# Fitting a nanobody to a Solanum RNase H family protein

The nanobody covers a patch of the target where an exposed loop, with acidic, aliphatic and aromatic side chains, lies beside helices offering polar groups and a tryptophan ring. The target is an RNase H family protein from Solanum, possibly just one domain of it.

Target sequence: MEVMKNFTESQDKRIGSSIEKMGDRDRSDVRGQVYSILESPVFELYTTEQRIKAAMILCKDDKKMELFLRMGEHDRQTMMWMAVHDKL

Starting nanobody: EVQLVESGGGLVQTGDSLRLSCAASGSGVLSNRAAWFRQAPGKQRELVARVESPNSKDYADFAKVRFTISRDTAKQTVYLQMSSLRPEDTAVYYCAVLHNAQAYWGQGTQVTVSS

This is the structural model for those sequences.
Amino acid sequence: MEVMKNFTESQDKRIGSSIEKMGDRDRSDVRGQVYSILESPVFELYTTEQRIKAAMILCKDDKKMELFLRMGEHDRQTMMWMAVHDKL
Amino acid sequence: EVQLVESGGGLVQTGDSLRLSCAASGSGVLSNRAAWFRQAPGKQRELVARVESPNSKDYADFAKVRFTISRDTAKQTVYLQMSSLRPEDTAVYYCAVLHNAQAYWGQGTQVTVSS
């Protein structure tokens, strides 16, 4: 029961490092999640070119990515169709 | 509601031919894109052939010579004609359609090719 650490120094170092990397890592992780969903079975009927087009459209806009990740499967399919057909 | 029913699978010998059928319920279901996929045990599902309006066809490399996809929109049916079958063609074959921005899948039909 003698965990006597310099809390301020240790927490500041961890917090600062997390903030600097979390933003870039979080955005990279979100884009990875979007692409993983676009490769799932519900989208296998689209060509690779169409999936890439949709990924580029979705991933350039943080709001679109956030909506896409929070949607249910039915709405995701509609949003994918819209992206492929230039309706976004 | 769209439903897809595959038929025509079964046990055949190497070198045999087999025709798979996929009957779609619902009006206009085959007006855009339909496809056949397959999944062998322990492998990921893979495209076999795809057809879209008007009659653009796309085949996986293994299927280009031996398989033919076709559709009859009047009968609401998609076909996969498979010839020169090999043991590595053993898989569950699924049909799928893209209708009103939504993907629909059949239950699959087993094809088993013995040596």

Numbering runs sequentially along each chain and follows no antibody scheme. Replacements are always in the binder, and the residues they contact belong to the target. All structures are computed, and each outcome comes from comparing predicted interfaces, with nothing measured. Each round modifies the running best and is judged against it.

## 1. What do R33V, L98F and A103N do to the starting design?

In CDR1, Arg33 rests on the target's Leu45 and hydrogen-bonds to its backbone and to Gln50. In CDR3, Leu98 lies against Tyr46, and the backbone of Ala103 bonds to Gln77.

The variant underperforms in silico. It has no reliable pose, so the loss cannot be traced to any one replacement.

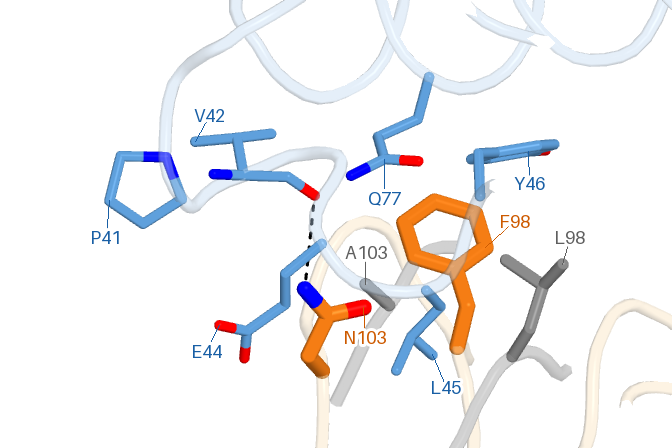
A103N and L98F near the target's Leu45, Tyr46 and Gln77, with old side chains gray, new ones orange and target residues blue. Throughout, dashed lines are the polar contacts of just the one model drawn; the text counts only contacts that most of the models share.

## 2. How does the design fare with R50Y and L98P?

Arg50, in CDR2, leans on the target's Thr47, while Leu98 meets Tyr46.

The pair is predicted to be severely damaging, and the binder's placement becomes uncertain. Tyrosine removes a flexible, charged side chain and proline constrains the backbone; either could be responsible.

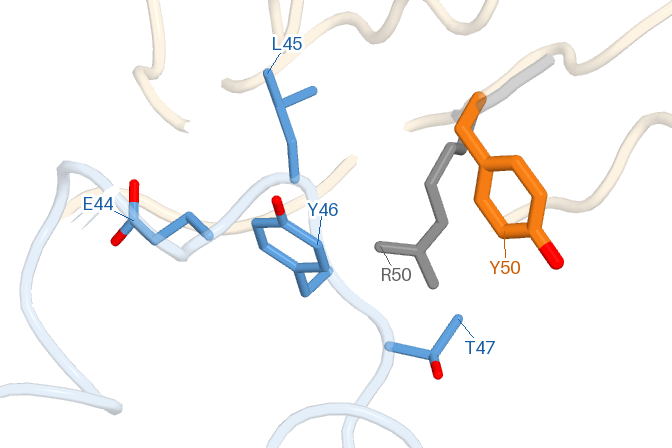
R50Y laid onto the earlier pose, near the target's Leu45 and Thr47.

## 3. What follows from V97W, L98F and A101T in CDR3?

Val97 only grazes the target's Leu45, Leu98 contacts Tyr46, and Ala101 sits against Trp81.

This combination underperforms in silico, without a dependable pose. All three side chains grow, so crowding is plausible, though no contacts confirm it.

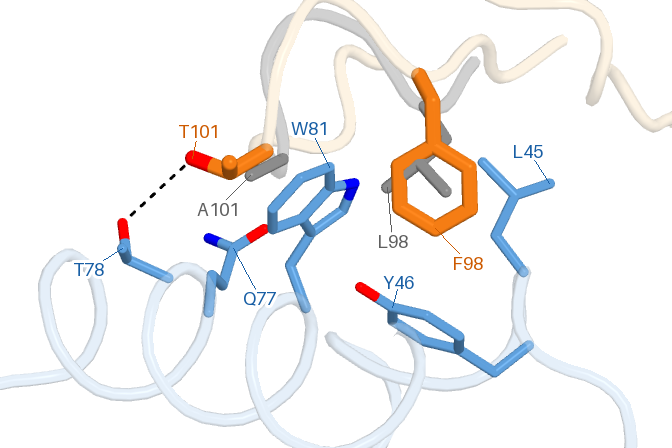
A101T and L98F near the target's Tyr46, Thr78 and Trp81.

## 4. What is the effect of K57I with L98I?

Lys57, in CDR2, has no lasting contact with the target. Leu98 rests on Tyr46.

The variant outperforms the start in silico and becomes the running best. Ile98 touches both Leu45 and Tyr46, and the binder's framework Phe37 now reaches Leu45 too. Branching nearer the backbone may suit this hydrophobic spot. Ile57 makes no steady contact, but its contribution cannot be excluded.

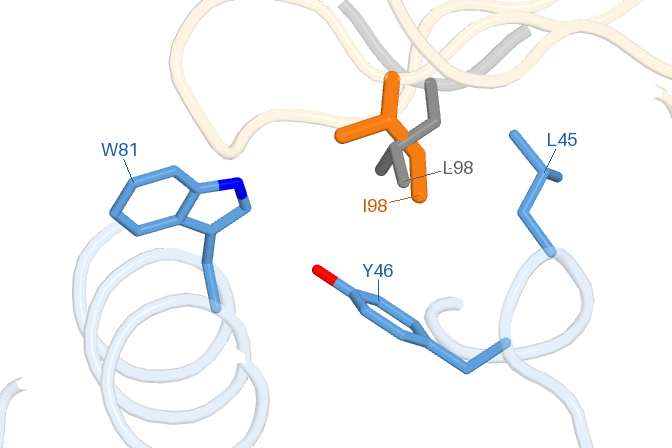
L98I beside the target's Leu45, Tyr46 and Trp81.

## 5. How do R50H and A96L play out?

In the running best, Arg50 lies on the target's Thr47 and hydrogen-bonds to the Leu45 backbone. Ala96, in CDR3, nestles against Leu45.

Heavy damage is predicted, and no convincing pose emerges. Histidine may fall short of the backbone that arginine reaches, or leucine may overfill the space beside Leu45.

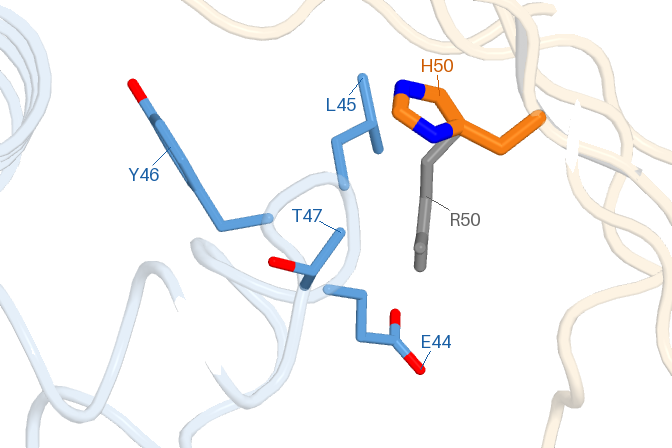
R50H laid onto the earlier pose, near the target's Leu45 and Thr47.

## 6. What comes of R50W and Q102G?

Arg50 holds the target's Leu45 backbone and Thr47. Gln102, in CDR3, lies against His74 and Gln77, hydrogen-bonding to the His74 backbone, Gln77 and Thr78.

The design underperforms badly in silico and cannot be placed with confidence. Glycine has no side chain to sustain that network, and tryptophan is a rigid substitute for arginine, so both anchors may suffer.

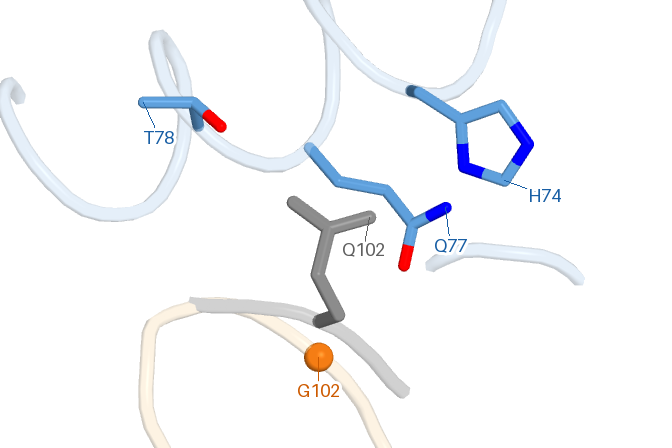
Q102G near the target's His74, Gln77 and Thr78.

## 7. Where do R33N, A96H and A103Y lead?

Arg33 bonds to the target's Gln50 and Leu45 backbone, both it and Ala96 touch Leu45, and Ala103 bonds through its backbone to Gln77.

Together they are predicted to be damaging. Asn33 and His96 preserve the old contacts, Tyr103 engages Tyr46 and Gln77, and the binder's Ala35 and Arg50 gain contacts on the target loop. However, Phe37 loses Leu45 and Gln102 loses His74, suggesting that the added bulk displaces more useful interactions.

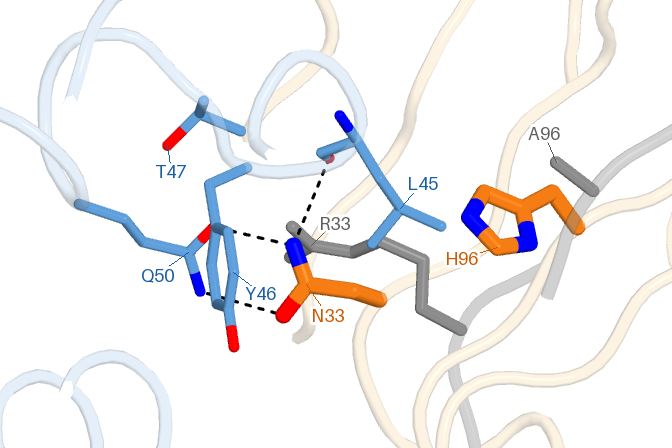
R33N and A96H near the target's Leu45, Tyr46 and Gln50.

## 8. What happens with A96I, Q102S and A103Q?

Ala96 touches the target's Leu45, Gln102 links His74, Gln77 and Thr78, and the Ala103 backbone bonds to Gln77.

The result is a large underperformance in silico, with the pose unresolved. Serine is probably too short to span glutamine's partners, although the two enlarged side chains may also interfere.

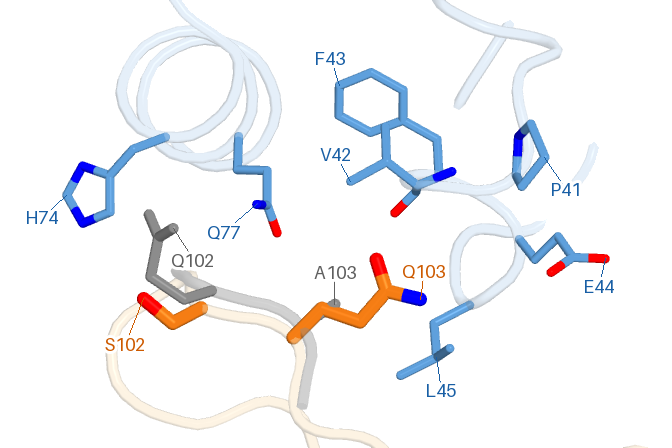
Q102S and A103Q laid onto the earlier pose, near the target's Leu45, His74 and Gln77.

## 9. How does the interface respond to I98D and A103Y?

Ile98 covers the target's Leu45 and Tyr46, while Ala103 makes its backbone bond to Gln77.

These replacements are predicted to be very damaging, leaving no trustworthy pose. Burying aspartate against hydrophobic residues is a likely cost, but tyrosine's share is unknown.

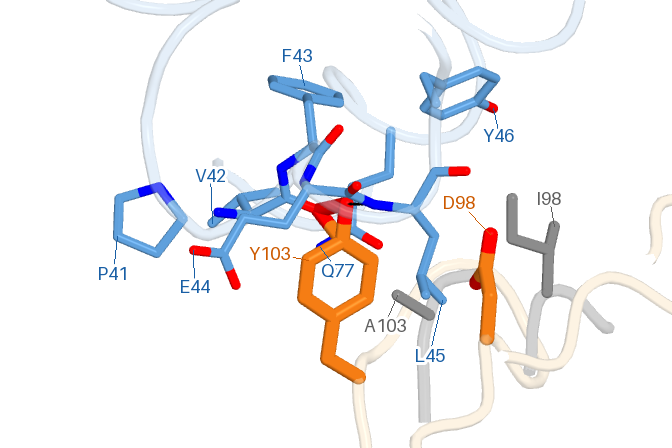
A103Y and I98D near the target's Leu45, Tyr46 and Gln77.

## 10. What about R50Q together with I98R?

Arg50 contacts the target's Thr47 and Leu45 backbone, and Ile98 sits on Leu45 and Tyr46.

The variant underperforms by a wide margin in silico, and its position is uncertain. Positive charge may fit the hydrophobic spot no better than negative charge, while glutamine lacks arginine's reach.

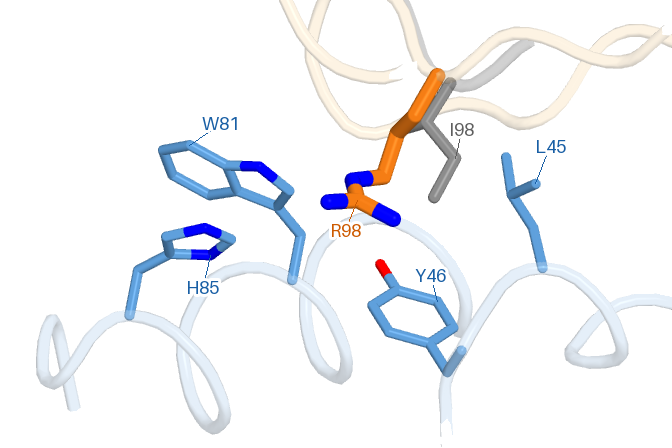
I98R near the target's Leu45, Tyr46 and Trp81.

## 11. What do N32D and A101S bring?

Asn32, in CDR1, has no steady partner on the target. Ala101 rests against Trp81.

The pair is predicted to be advantageous and is carried forward into the running best. Asp32 hydrogen-bonds to Trp81, presumably at the indole NH. Ser101 keeps the Trp81 contact and also touches and bonds to Thr78. Both seem to add polar partners with little extra bulk, so the credit cannot be divided.

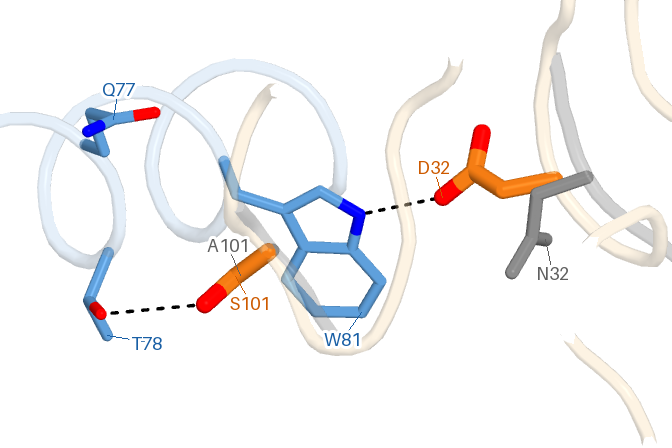
A101S and N32D near the target's Thr78 and Trp81.

## 12. How do R33E and I98V compare?

Arg33 and Ile98 now both lie against the target's Leu45 and Tyr46, and Arg33 also bonds to Gln50.

In silico, this version underperforms sharply. Glu33 keeps only the Gln50 bond and Val98 only Leu45, so both abandon Tyr46. Gln102 gains a bond to His74, but the binder's Asp32, Glu52 and Ser101 lose theirs to Trp81, Gln50 and Thr78. Thinner packing and a new negative charge beside Asp32 may both contribute.

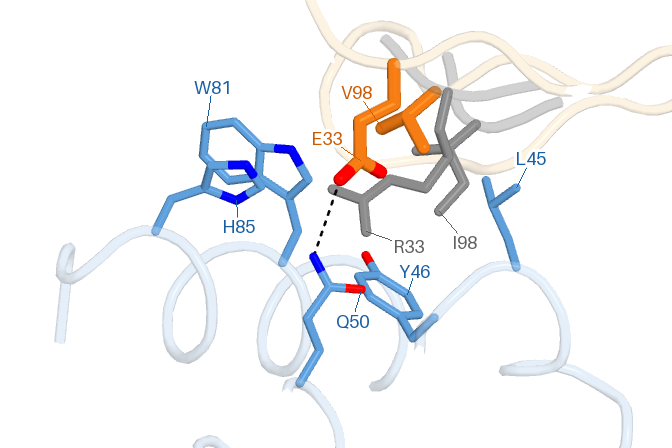
R33E and I98V near the target's Leu45, Tyr46 and Gln50.

## 13. What results from R33V, S56K and A103S?

Arg33 contacts the target's Leu45, Tyr46 and Gln50. Ser56, in CDR2, has no regular partner, and the Ala103 backbone bonds to Gln77.

The variant strongly outperforms the running best in silico and takes its place with all three replacements. Val33 merely brushes Leu45, Lys56 makes no steady contact, and Ser103 retains the backbone bond. These contacts do not explain the gain. R33V also appeared in round 1, so its earlier loss may reflect the accompanying replacements or the background.

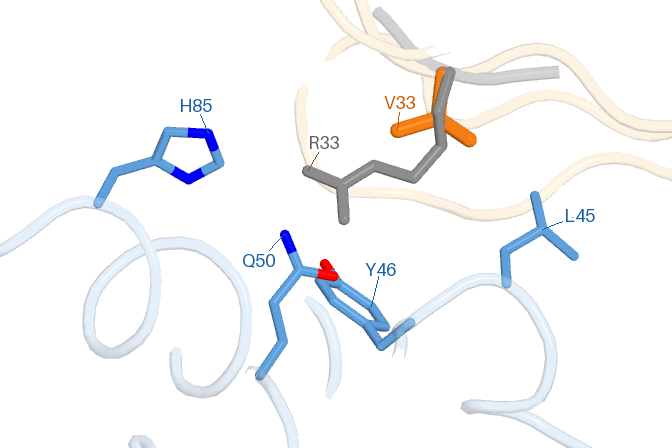
R33V near the target's Leu45, Tyr46 and Gln50.

## 14. How do R50Y, E52L and S101F work together?

Arg50 touches the target's Thr47 and bonds to Gln50 and the Leu45 backbone. Glu52, also in CDR2, bonds to Gln50. Ser101 lies against Thr78 and Trp81, bonding to Thr78.

Severe damage is predicted, with no credible pose. Leucine and phenylalanine side chains cannot hydrogen-bond, so the polar links probably weaken at both the loop and the helices.

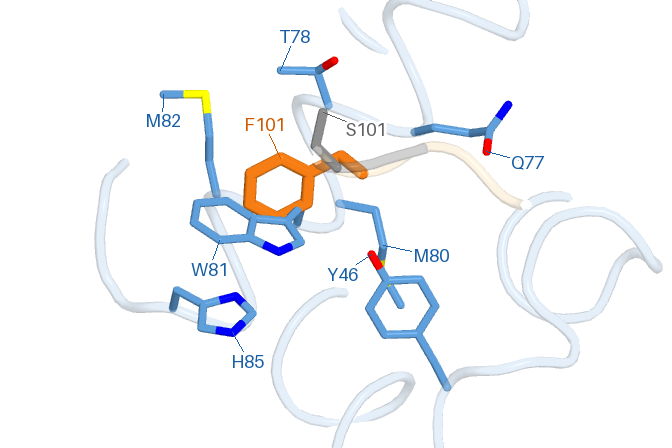
S101F laid onto the earlier pose, near the target's Thr78 and Trp81.

## 15. What changes with D58E and S103M?

Asp58, in CDR2, skims the target's Thr47, and Ser103 bonds to Gln77 through its backbone.

The design underperforms in silico. Glu58 remains peripheral. Met103 keeps the backbone bond and spreads over Val42, Glu44 and Leu45, while the binder's framework Trp105 loses Leu45. Methionine may be competing for a surface that is already well covered.

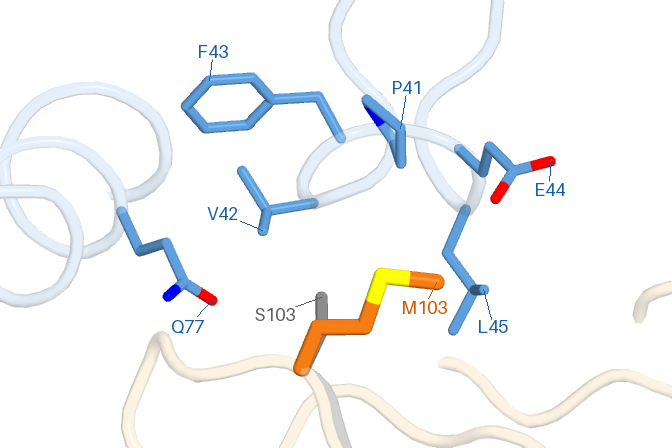
S103M near the target's Val42, Glu44 and Leu45.

## 16. What do R50D and S101G produce?

Arg50 engages the target's Leu45, Thr47 and Gln50, while Ser101 engages Thr78 and Trp81.

They are predicted to be highly damaging, and the binder adopts a different pose. Asp50 now bonds to Trp81 and His85, and Gly101 only grazes Met82 and Lys87. Reversing one anchor's charge while removing another's side chain probably undermines the original orientation.

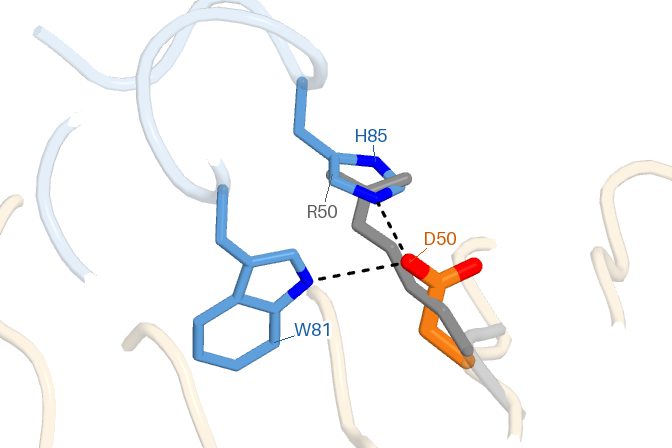
R50D near the target's Trp81 and His85, with the old binder laid onto the new pose.

## 17. What is the outcome of D32I and S101V?

Asp32 hydrogen-bonds to the target's Trp81. Ser101 bonds to Thr78 and touches both residues.

This pairing underperforms greatly in silico. Ile32 rests on Trp81, and Val101 on Thr78 and Trp81, but neither hydrogen-bonds. The neighboring Gln102 also loses its bonds to His74, Gln77 and Thr78. Hydrophobic contact alone seems a poor exchange here.

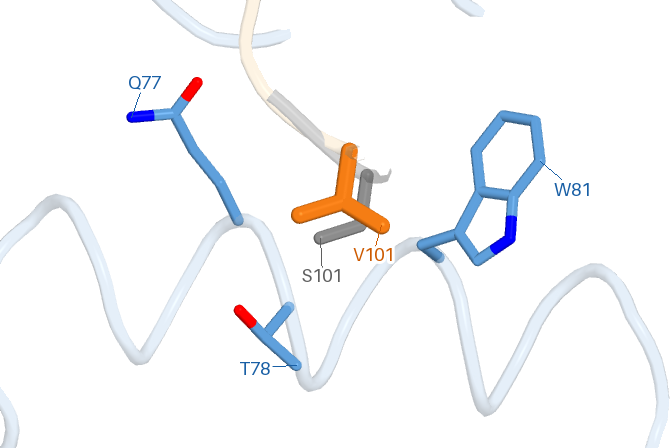
S101V near the target's Gln77, Thr78 and Trp81.

## 18. What difference do D32S and Q102T make?

Asp32 bonds to the target's Trp81, and Gln102 bridges His74, Gln77 and Thr78.

The predicted damage is large. Ser32 has no steady contact and Thr102 hardly reaches His74 and Gln77, although Ser103 gains a bond to the Val42 backbone. Both replacements are polar, but apparently too short for the old partners.

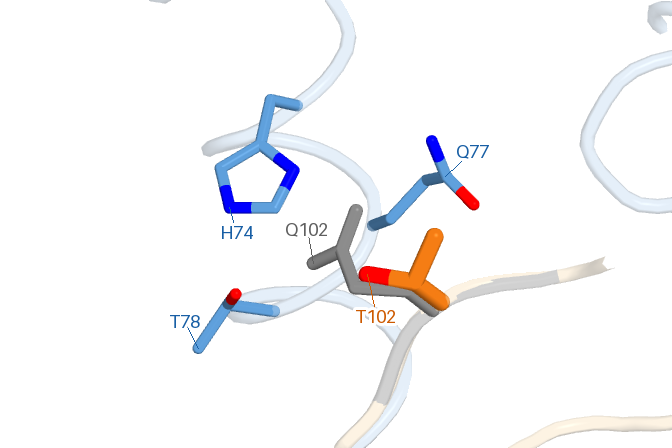
Q102T near the target's His74, Gln77 and Thr78.

## 19. How do V97M and S101N turn out?

Val97 lightly touches the target's Leu45. Ser101 sits against Thr78 and Trp81 and bonds to Thr78.

The variant underperforms markedly in silico. Met97 stays marginal, Asn101 keeps the packing but bonds to Trp81 instead of Thr78, and Ser103 gains a bond to the Val42 backbone. The lost Thr78 bond may matter, though an effect of methionine on the shape of CDR3 is also possible.

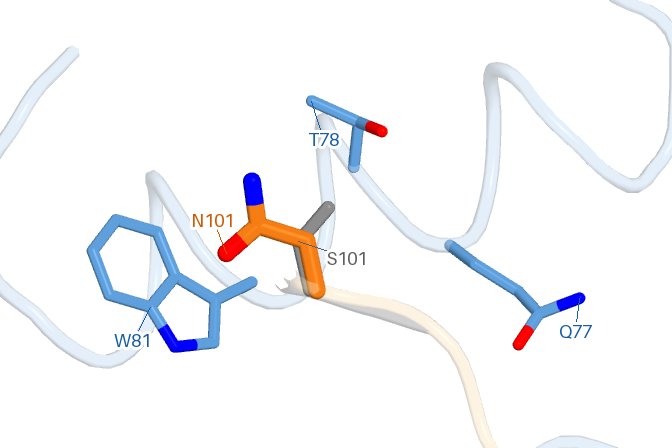
S101N near the target's Gln77, Thr78 and Trp81.

## Which design is best overall?

The design from round 13 far outperforms the start in silico and has a confidently predicted interface. It carries N32D, R33V, S56K, K57I, L98I, A101S and A103S.

Final nanobody: EVQLVESGGGLVQTGDSLRLSCAASGSGVLSDVAAWFRQAPGKQRELVARVESPNKIDYADFAKVRFTISRDTAKQTVYLQMSSLRPEDTAVYYCAVIHNSQSYWGQGTQVTVSS

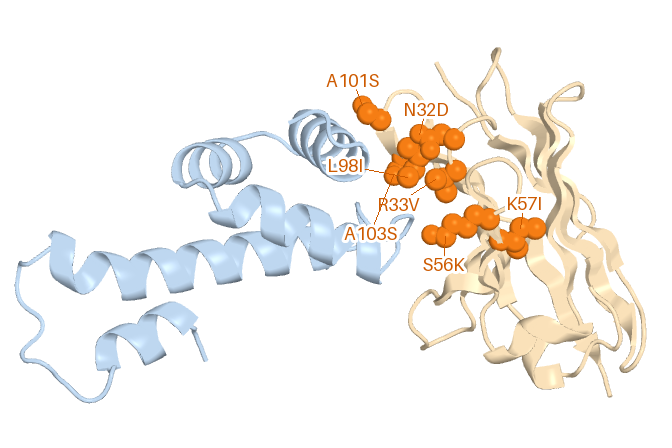
The final complex, with the target pale blue, the binder pale orange and side chains that differ from the start as orange spheres.

## What does this target want from a binder?

On the target's loop, the predictions favor closely fitted hydrophobic cover. The binder's Ile98 spans Leu45 and Tyr46, with a small Ala96 and the framework's Phe37 and Trp105 also meeting Leu45. Polar groups line the edges: the binder's Arg45 forms a salt bridge with the target's Glu44, Arg50 reaches the Leu45 backbone, Thr47 and Gln50, and Glu52 also bonds to Gln50.

On the helices, they favor hydrogen-bonding side chains of suitable length: the binder's Asp32 for the target's Trp81, Ser101 for Thr78, and Gln102 for His74, Gln77 and Thr78. Position 103 bonds to Gln77 through its backbone and fares best when small.

The predictions disfavor replacing the binder's Arg50, shortening Gln102, putting charge or a ring at 98, and adding bulk at 96, 101 or 103. Because replacements always come in groups, these preferences are inferences from recurring patterns, and real binding remains untested.